Interviewer: The target is an Mrp-family chromosome partitioning ATPase containing an Fe-S cluster, from an unclassified Sphingomonas.

Target sequence: MRLRTLEPSYRSAGPLPPEAESEAQAPSWGEMDQQSAGAAEPTDALAQATRNLRTMIATARLNDGRAPKAIVLLSAEAEPETALTAFNLAVASARSGWRTLLVDTSNGQAVQPRLFRIEPGAAIAPLRDVADLGAFIQQTAVPDLFLLSVGGADPSNTGGAVDPHRFLQPLIDDFDLLLIDASHTSADCPLSEAAEAAIVVLRQDHSTVSCVGEVIGRLRMQGTPLLGTFLVA

Starting minibinder: MVRISLDPEEARALYEKLLKDPEFRKALEEALSNPDAKIRAYEKVETEDGIIYYAVARSGDEIIIIVEFPDGSTLVFIVD

Here is the predicted structure of the unmutated complex.
């Protein structure tokens, strides 16, 4: 067997910036209204893992020295834990003062709207050039946290609009963080190709070695940097 | 601690350290023989900065090793 490392997908700038930690403590959090939703679940381990993910994102640097803003979360199989991880991370990021957009890619299955208890289906943005994406962005009950539901790729009606880089660019400009929940589409999500980095969610004793390997292999072929993994029990 | 990319010598040293762990060797053999093996979390390996976790995955004939450090950072490398 030959040993080789994957090319580094990013370089970290070192210890957590003090500003990222100190900003998280603003009392205006909507955490109390969301205690039953799992984002503020009281387990110390889940809270610590979510903080570790946020730290990973805050310190990550792309090869050109920029911090990634558009980050996709995906898993080898459709798992509710991946959607919940995206939800928890989005809430924690917004509570730390980041203007955060959570993107639901479940194509009308309304995975994220249901977690926020928002009426599903009313505002699904087509995956194409849309003159006013802002009309599809919904405010959540969490301050600084916004939700965008995106329809699936439909090659038959979106010739030029299947350029996910052009779709994401205005969103990247308007937010501090874009979290793309690809839990129902995995690496087949068109937005995963245009994401600046990926986090792969693994489920202990459930995810198979081949399914996880295929997701990571696909990210490698797409050139999407892997920030890291997140292991759920 | 957030991991910056390892040079090839550091990656080799980590792989050789993992090979000394019987649970790692078992996970490696399972991944080589059975693509449907489940991802397992994942024994302590002593490092300068504490306990790390690892997972072994597979894509085709390539073995993918994922290492997670106490600070939540991740290193991924391939053995083929």

Designer: All structures and binding effects here are computed, not measured.

Interviewer: How would you categorise the first mutation, A55I, in the binder's second strand?

Designer: As strongly affinity-enhancing, by prediction. Ala55 makes no steady contact, while isoleucine just reaches the target's Leu202 and Thr229. Binder Leu75 also gains contact with target Pro8. The larger nonpolar side chain may fill a gap, though such light contacts hardly explain so large a gain. This variant becomes the parent.

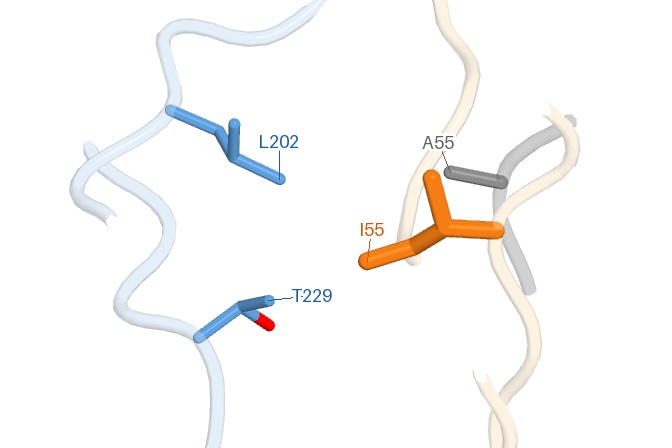
A55I beside target Leu202 and Thr229, with the old side chain gray, the new one orange and target residues blue. Only one of the repeated predictions is pictured each time, with dashes for its possible hydrogen bonds; the text goes by what most predictions agree on, which may be fewer bonds.

Interviewer: Do I39D, E62D and S73W together do anything to binding?

Designer: Yes, they are predicted to weaken it greatly, leaving no reliable pose. In the parent, loop residue Ile39 lies against target Leu202, Val209 and Val212, Glu62 forms a salt bridge with target Arg220, and Ser73 grazes target Tyr10. A charge among those nonpolar residues could be costly, but the three effects cannot be separated.

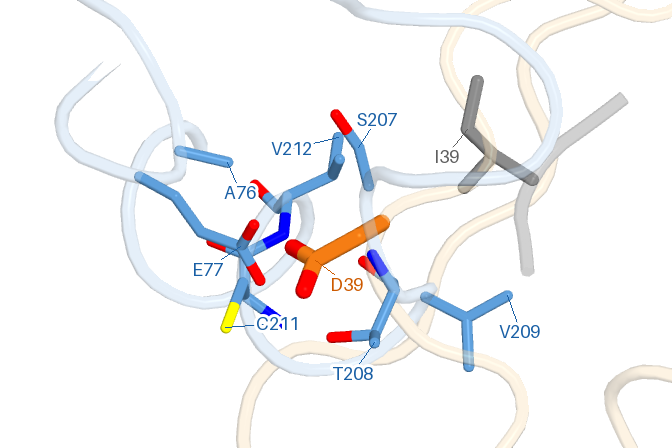
I39D laid onto the parent's pose, near target Ser207, Val209 and Val212.

Interviewer: Do P35R, Y42S and I66M undermine what the parent does well?

Designer: Yes, severely, in the model. Arg35 keeps proline's backbone hydrogen bonds to target Ser210. However, Ser42 loses tyrosine's contact with target Leu231, and in the third strand Met66 only brushes target Ile216, where isoleucine rests firmly. Looser nonpolar packing is a plausible cause.

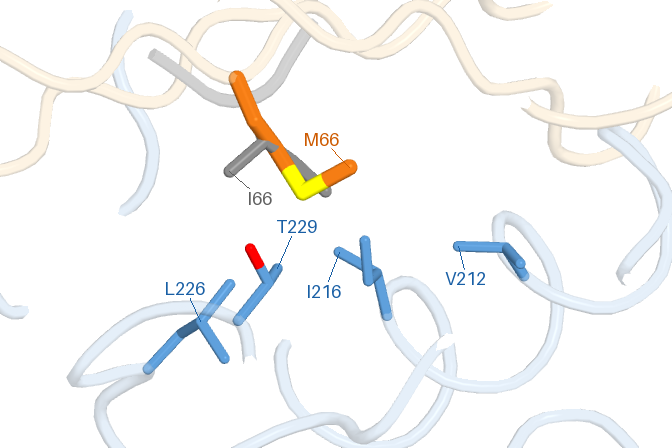
I66M with target Val212, Ile216, Leu226 and Thr229.

Interviewer: Characterise the effect of S5F, I55F and D61K.

Designer: Unfavourable: predicted binding suffers. Phe5 adds target Ser9 to serine's contact with Pro8, and position 61 makes no steady contact either way. Phe55 settles against target Leu202, while binder Ile39 loses that same partner. The ring may be displacing a useful neighbour.

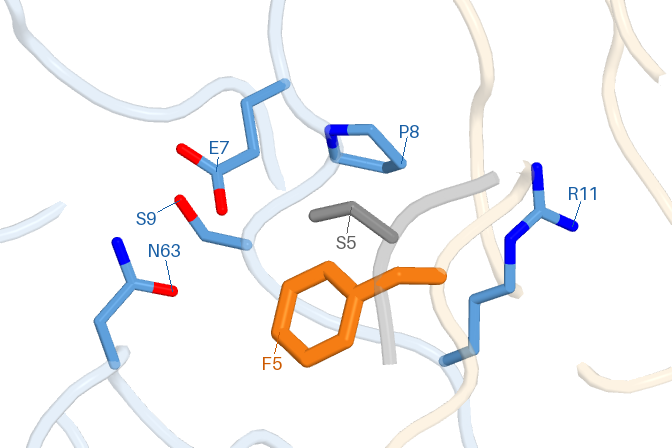
S5F with target Glu7, Pro8, Ser9 and Arg11.

Interviewer: Might the A11S, N34I, I66A variant bind more poorly?

Designer: Yes, much poorer binding is expected. Ser11 loses alanine's contact with target Thr5, Ile34 loses asparagine's light touch on target Val209, and Ala66 no longer reaches target Ile216. The pose shifts, and the binder's first helix lets go of target Leu3. Both replacements of Ile66 loosen its packing, though neither comes alone.

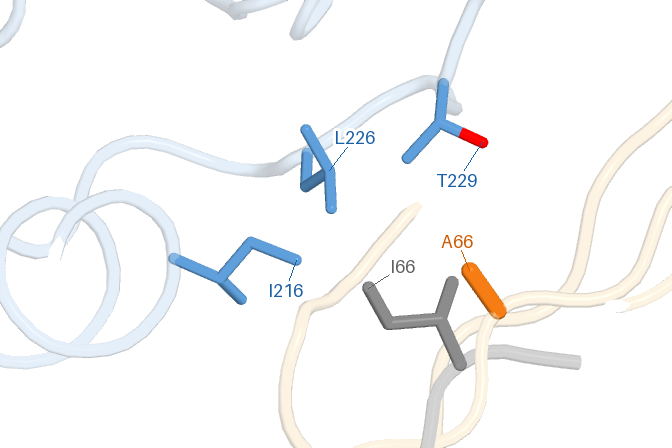
I66A with target Ile216, Leu226 and Thr229.

Interviewer: Does A57F bring about stronger binding than the parent's?

Designer: No, predicted binding weakens sharply, and no dependable pose emerges. Ala57, in the second strand, sits directly against Val212 of a target helix. There is probably room for a methyl group but not a ring.

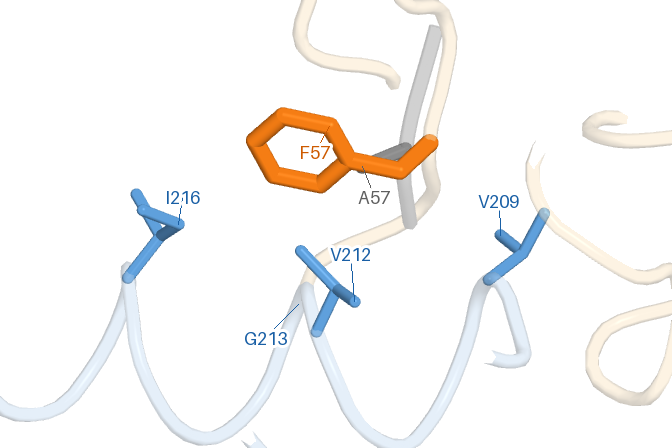
A57F with target Val209, Val212, Gly213 and Ile216.

Interviewer: How would you categorise A57E, E68Y and G72P?

Designer: As strongly affinity-reducing in the prediction, again without a credible pose. Glutamate puts bulk and charge where Ala57 meets target Val212. Tyrosine replaces Glu68, which hydrogen-bonds to target Thr229, and proline constrains the backbone where Gly72 skims target Met56 and Leu227. Any could contribute.

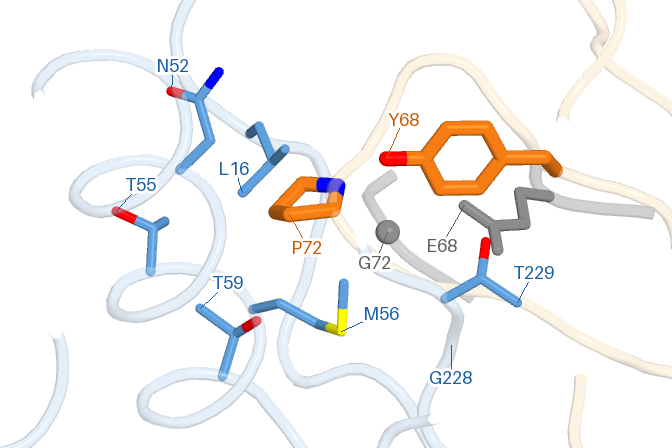
E68Y and G72P laid onto the parent's pose, near target Asn52, Met56, Gly228 and Thr229.

Interviewer: Do K38R, S59K and E62Q do anything to binding?

Designer: Not really, they are modelled as neutral. Arg38 keeps lysine's contacts with target Asp205 and His206 and adds a hydrogen bond to the Asp205 backbone. Lys59 extends serine's contact with target Gly213 to Glu214. Gln62 gives up the salt bridge to target Arg220, so either the gains offset that loss or the bridge is dispensable. The parent stays.

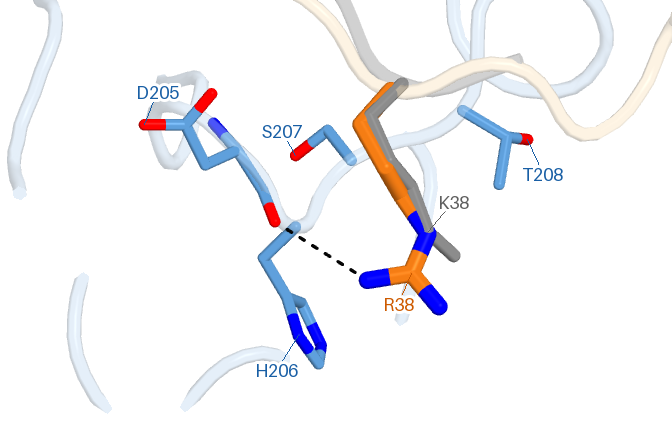
K38R beside the target loop from Asp205 to Thr208.

Interviewer: Do A37L, K44A and V76T undermine the parent's strengths?

Designer: No, they are predicted to build on them. Leu37 keeps alanine's packing and backbone hydrogen bond with target Val209, and position 44 still has no steady partner. In the fourth strand, Thr76 trades valine's contacts with target Leu6 for Leu226. The pose shifts: binder Ile55 meets target Leu231 and Ala57 meets Val209, while Glu68 loses its bond to Thr229. Better nonpolar seating may explain the gain. All three mutations carry forward.

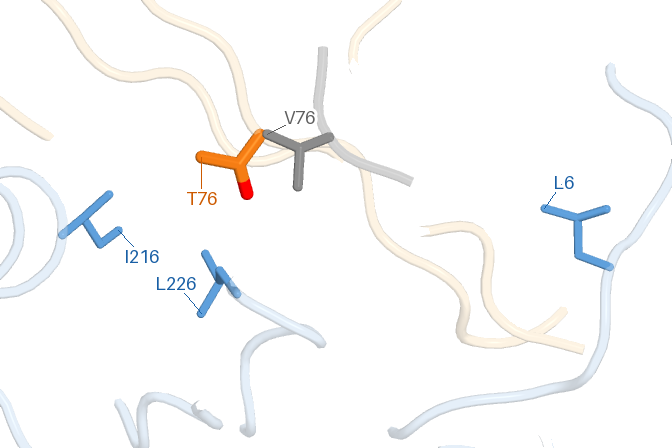
V76T with target Leu6, Ile216 and Leu226.

Interviewer: Characterise the effect of E62D alone.

Designer: Very unfavourable: the model finds no convincing pose. Glu62 pairs with target Arg220, and aspartate keeps the charge but is one carbon shorter. Since the glutamine variant holds up without that bridge, length or shape may matter more than charge. This mutation could also account for the second trial's result.

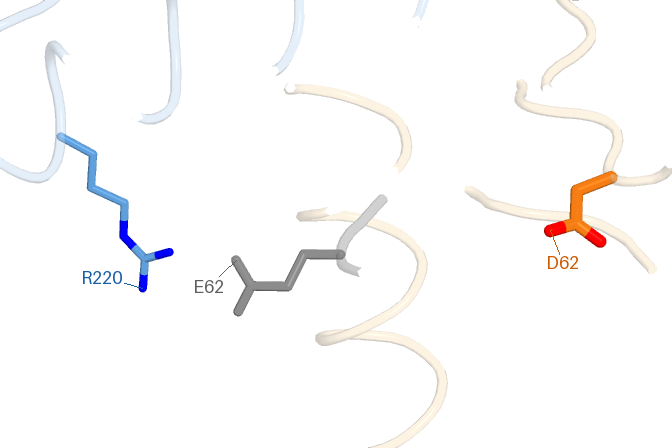
E62D laid onto the parent's pose, beside target Arg220.

Interviewer: Might the I4P, I39V, A41P variant bind more poorly?

Designer: No, it is expected to bind better. Position 4 makes no steady contact before or after. Val39 touches fewer residues than isoleucine but keeps the backbone hydrogen bonds to target Asp205 and Ser207. Pro41 exchanges alanine's backbone hydrogen bond to target Gln204 for packing against Gln204 and Leu231. Proline may also stiffen this binder loop, though no mutation earns sole credit. This is the new parent.

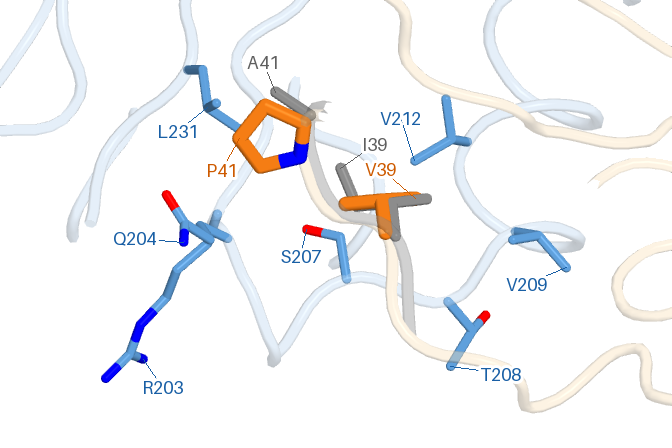
I39V and A41P with target Gln204, Ser207, Val209 and Leu231.

Interviewer: Does L28M bring about stronger binding?

Designer: No, predicted binding roughly matches the parent's. Neither residue makes steady target contact from this spot in the second helix, so a conservative swap probably changes little. Leucine stays.

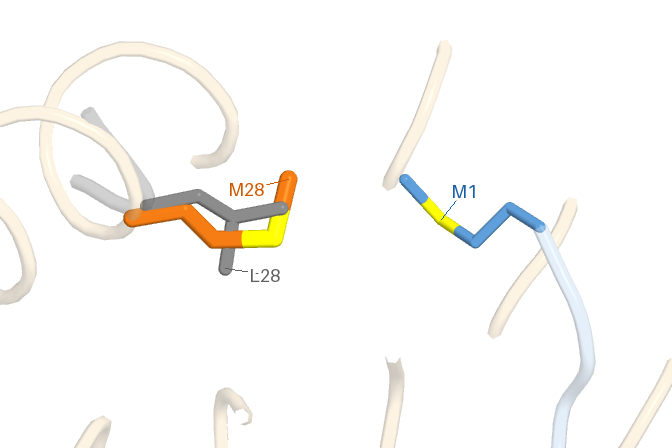
L28M with target Met1.

Interviewer: How would you categorise R12K, R40P and P41F?

Designer: As strongly affinity-reducing, by prediction. Lys12 grazes target Leu3 as arginine does, and Pro40 keeps only the light touch on target Asp205. Phe41 retains target Gln204 but reaches Pro18 instead of Leu231. Binder Ile55 also loses Leu231, and Ala57 loses Val209, suggesting that the altered loop unsettles the neighbouring strand.

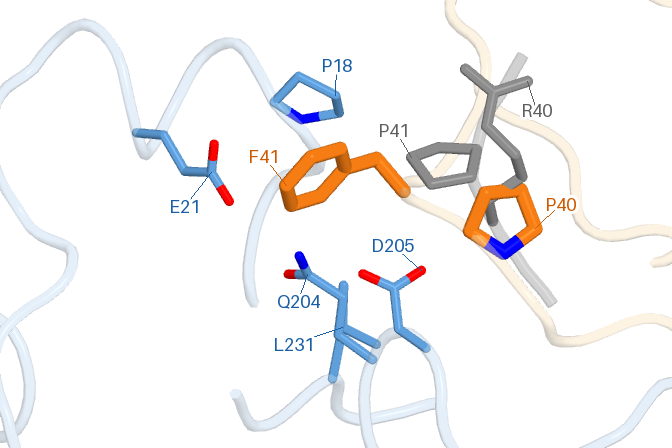
P41F and R40P with target Pro18, Gln204, Asp205 and Leu231.

Interviewer: Do Y15F, T74W and L75A do anything to binding?

Designer: Yes, they weaken it in the model. Phe15 rests on target Leu3, whereas tyrosine brushes Met1, and position 75 has no steady contact either way. Trp74 spreads over target Leu226 to Gly228 but gives up threonine's hydrogen bond to the Thr229 backbone. Binder Ile55 and Thr76 lose their leucine partners too, so the added bulk may cost more than it brings.

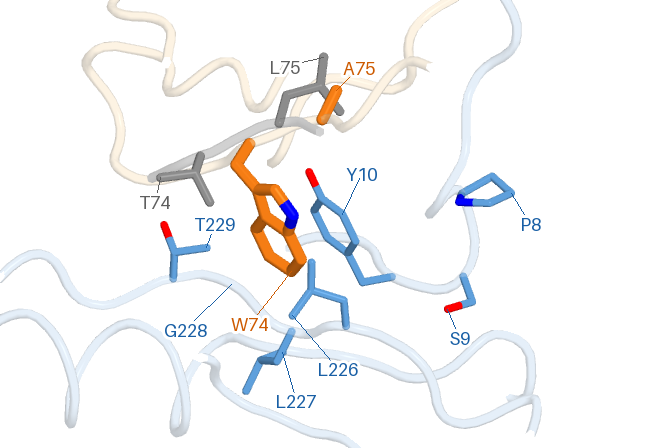
T74W and L75A with target Pro8, Tyr10 and Leu226 to Thr229.

Interviewer: Do R3V, L37V and G72T undermine the parent?

Designer: No, the variant is predicted to keep pace. Val3 makes only glancing contacts, as arginine does, and Val37 preserves leucine's hold on target Val209. Thr72 reaches target Thr55 and Met56, unlike glycine, but binder Ile55 loses Leu231 and Ala57 loses Val209. Gains and losses seem to cancel, so the parent stays.

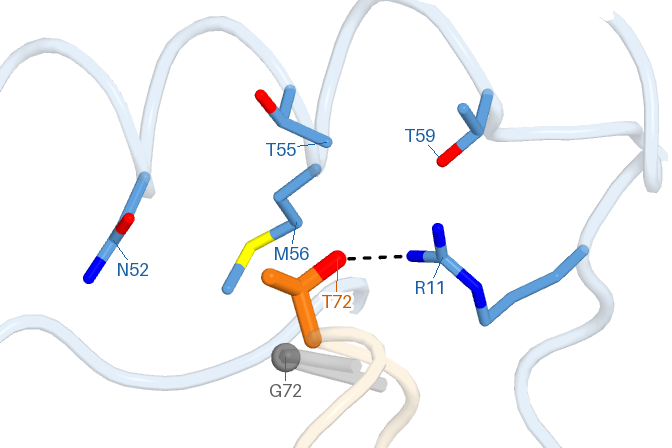
G72T near target Asn52, Thr55 and Met56, with the old binder laid onto the new pose.

Interviewer: Which design is best overall?

Designer: The one combining I4P, A37L, I39V, A41P, K44A, A55I and V76T, with far better predicted binding than the start.

Its sequence: MVRPSLDPEEARALYEKLLKDPEFRKALEEALSNPDLKVRPYEAVETEDGIIYYIVARSGDEIIIIVEFPDGSTLTFIVD

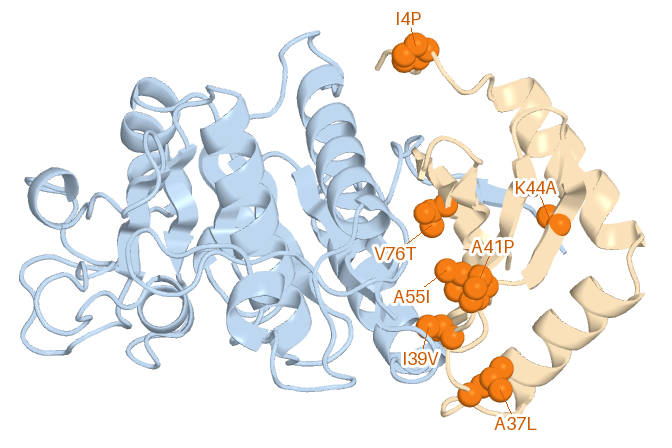
The final complex, with the target pale blue, the binder pale orange and side chains that differ from the start as orange spheres.

Interviewer: What does this target want from a binder?

Designer: The predictions favour backbone pairing supported by closely fitted nonpolar side chains. Binder residues 35, 37, 39 and 58 hydrogen-bond through their backbones to the target's Asp205 to Ser210 stretch, while Thr76 and Ile78 pair with target Leu6 and Arg4.

The best-supported side chains are isoleucine at 55, near target Leu231, alanine at 57 against Val212, and glutamate over aspartate at 62, facing Arg220. Combined mutations more tentatively favour aliphatic residues at 37 and 39, proline at 41, isoleucine at 66, and threonine at 74 and 76.

They argue against a ring at 57 and shortening 62 and, less certainly, against charge at 39 or 57 and aromatic bulk at 41, 55 or 74. Extra contacts seem to offer little when they displace existing ones.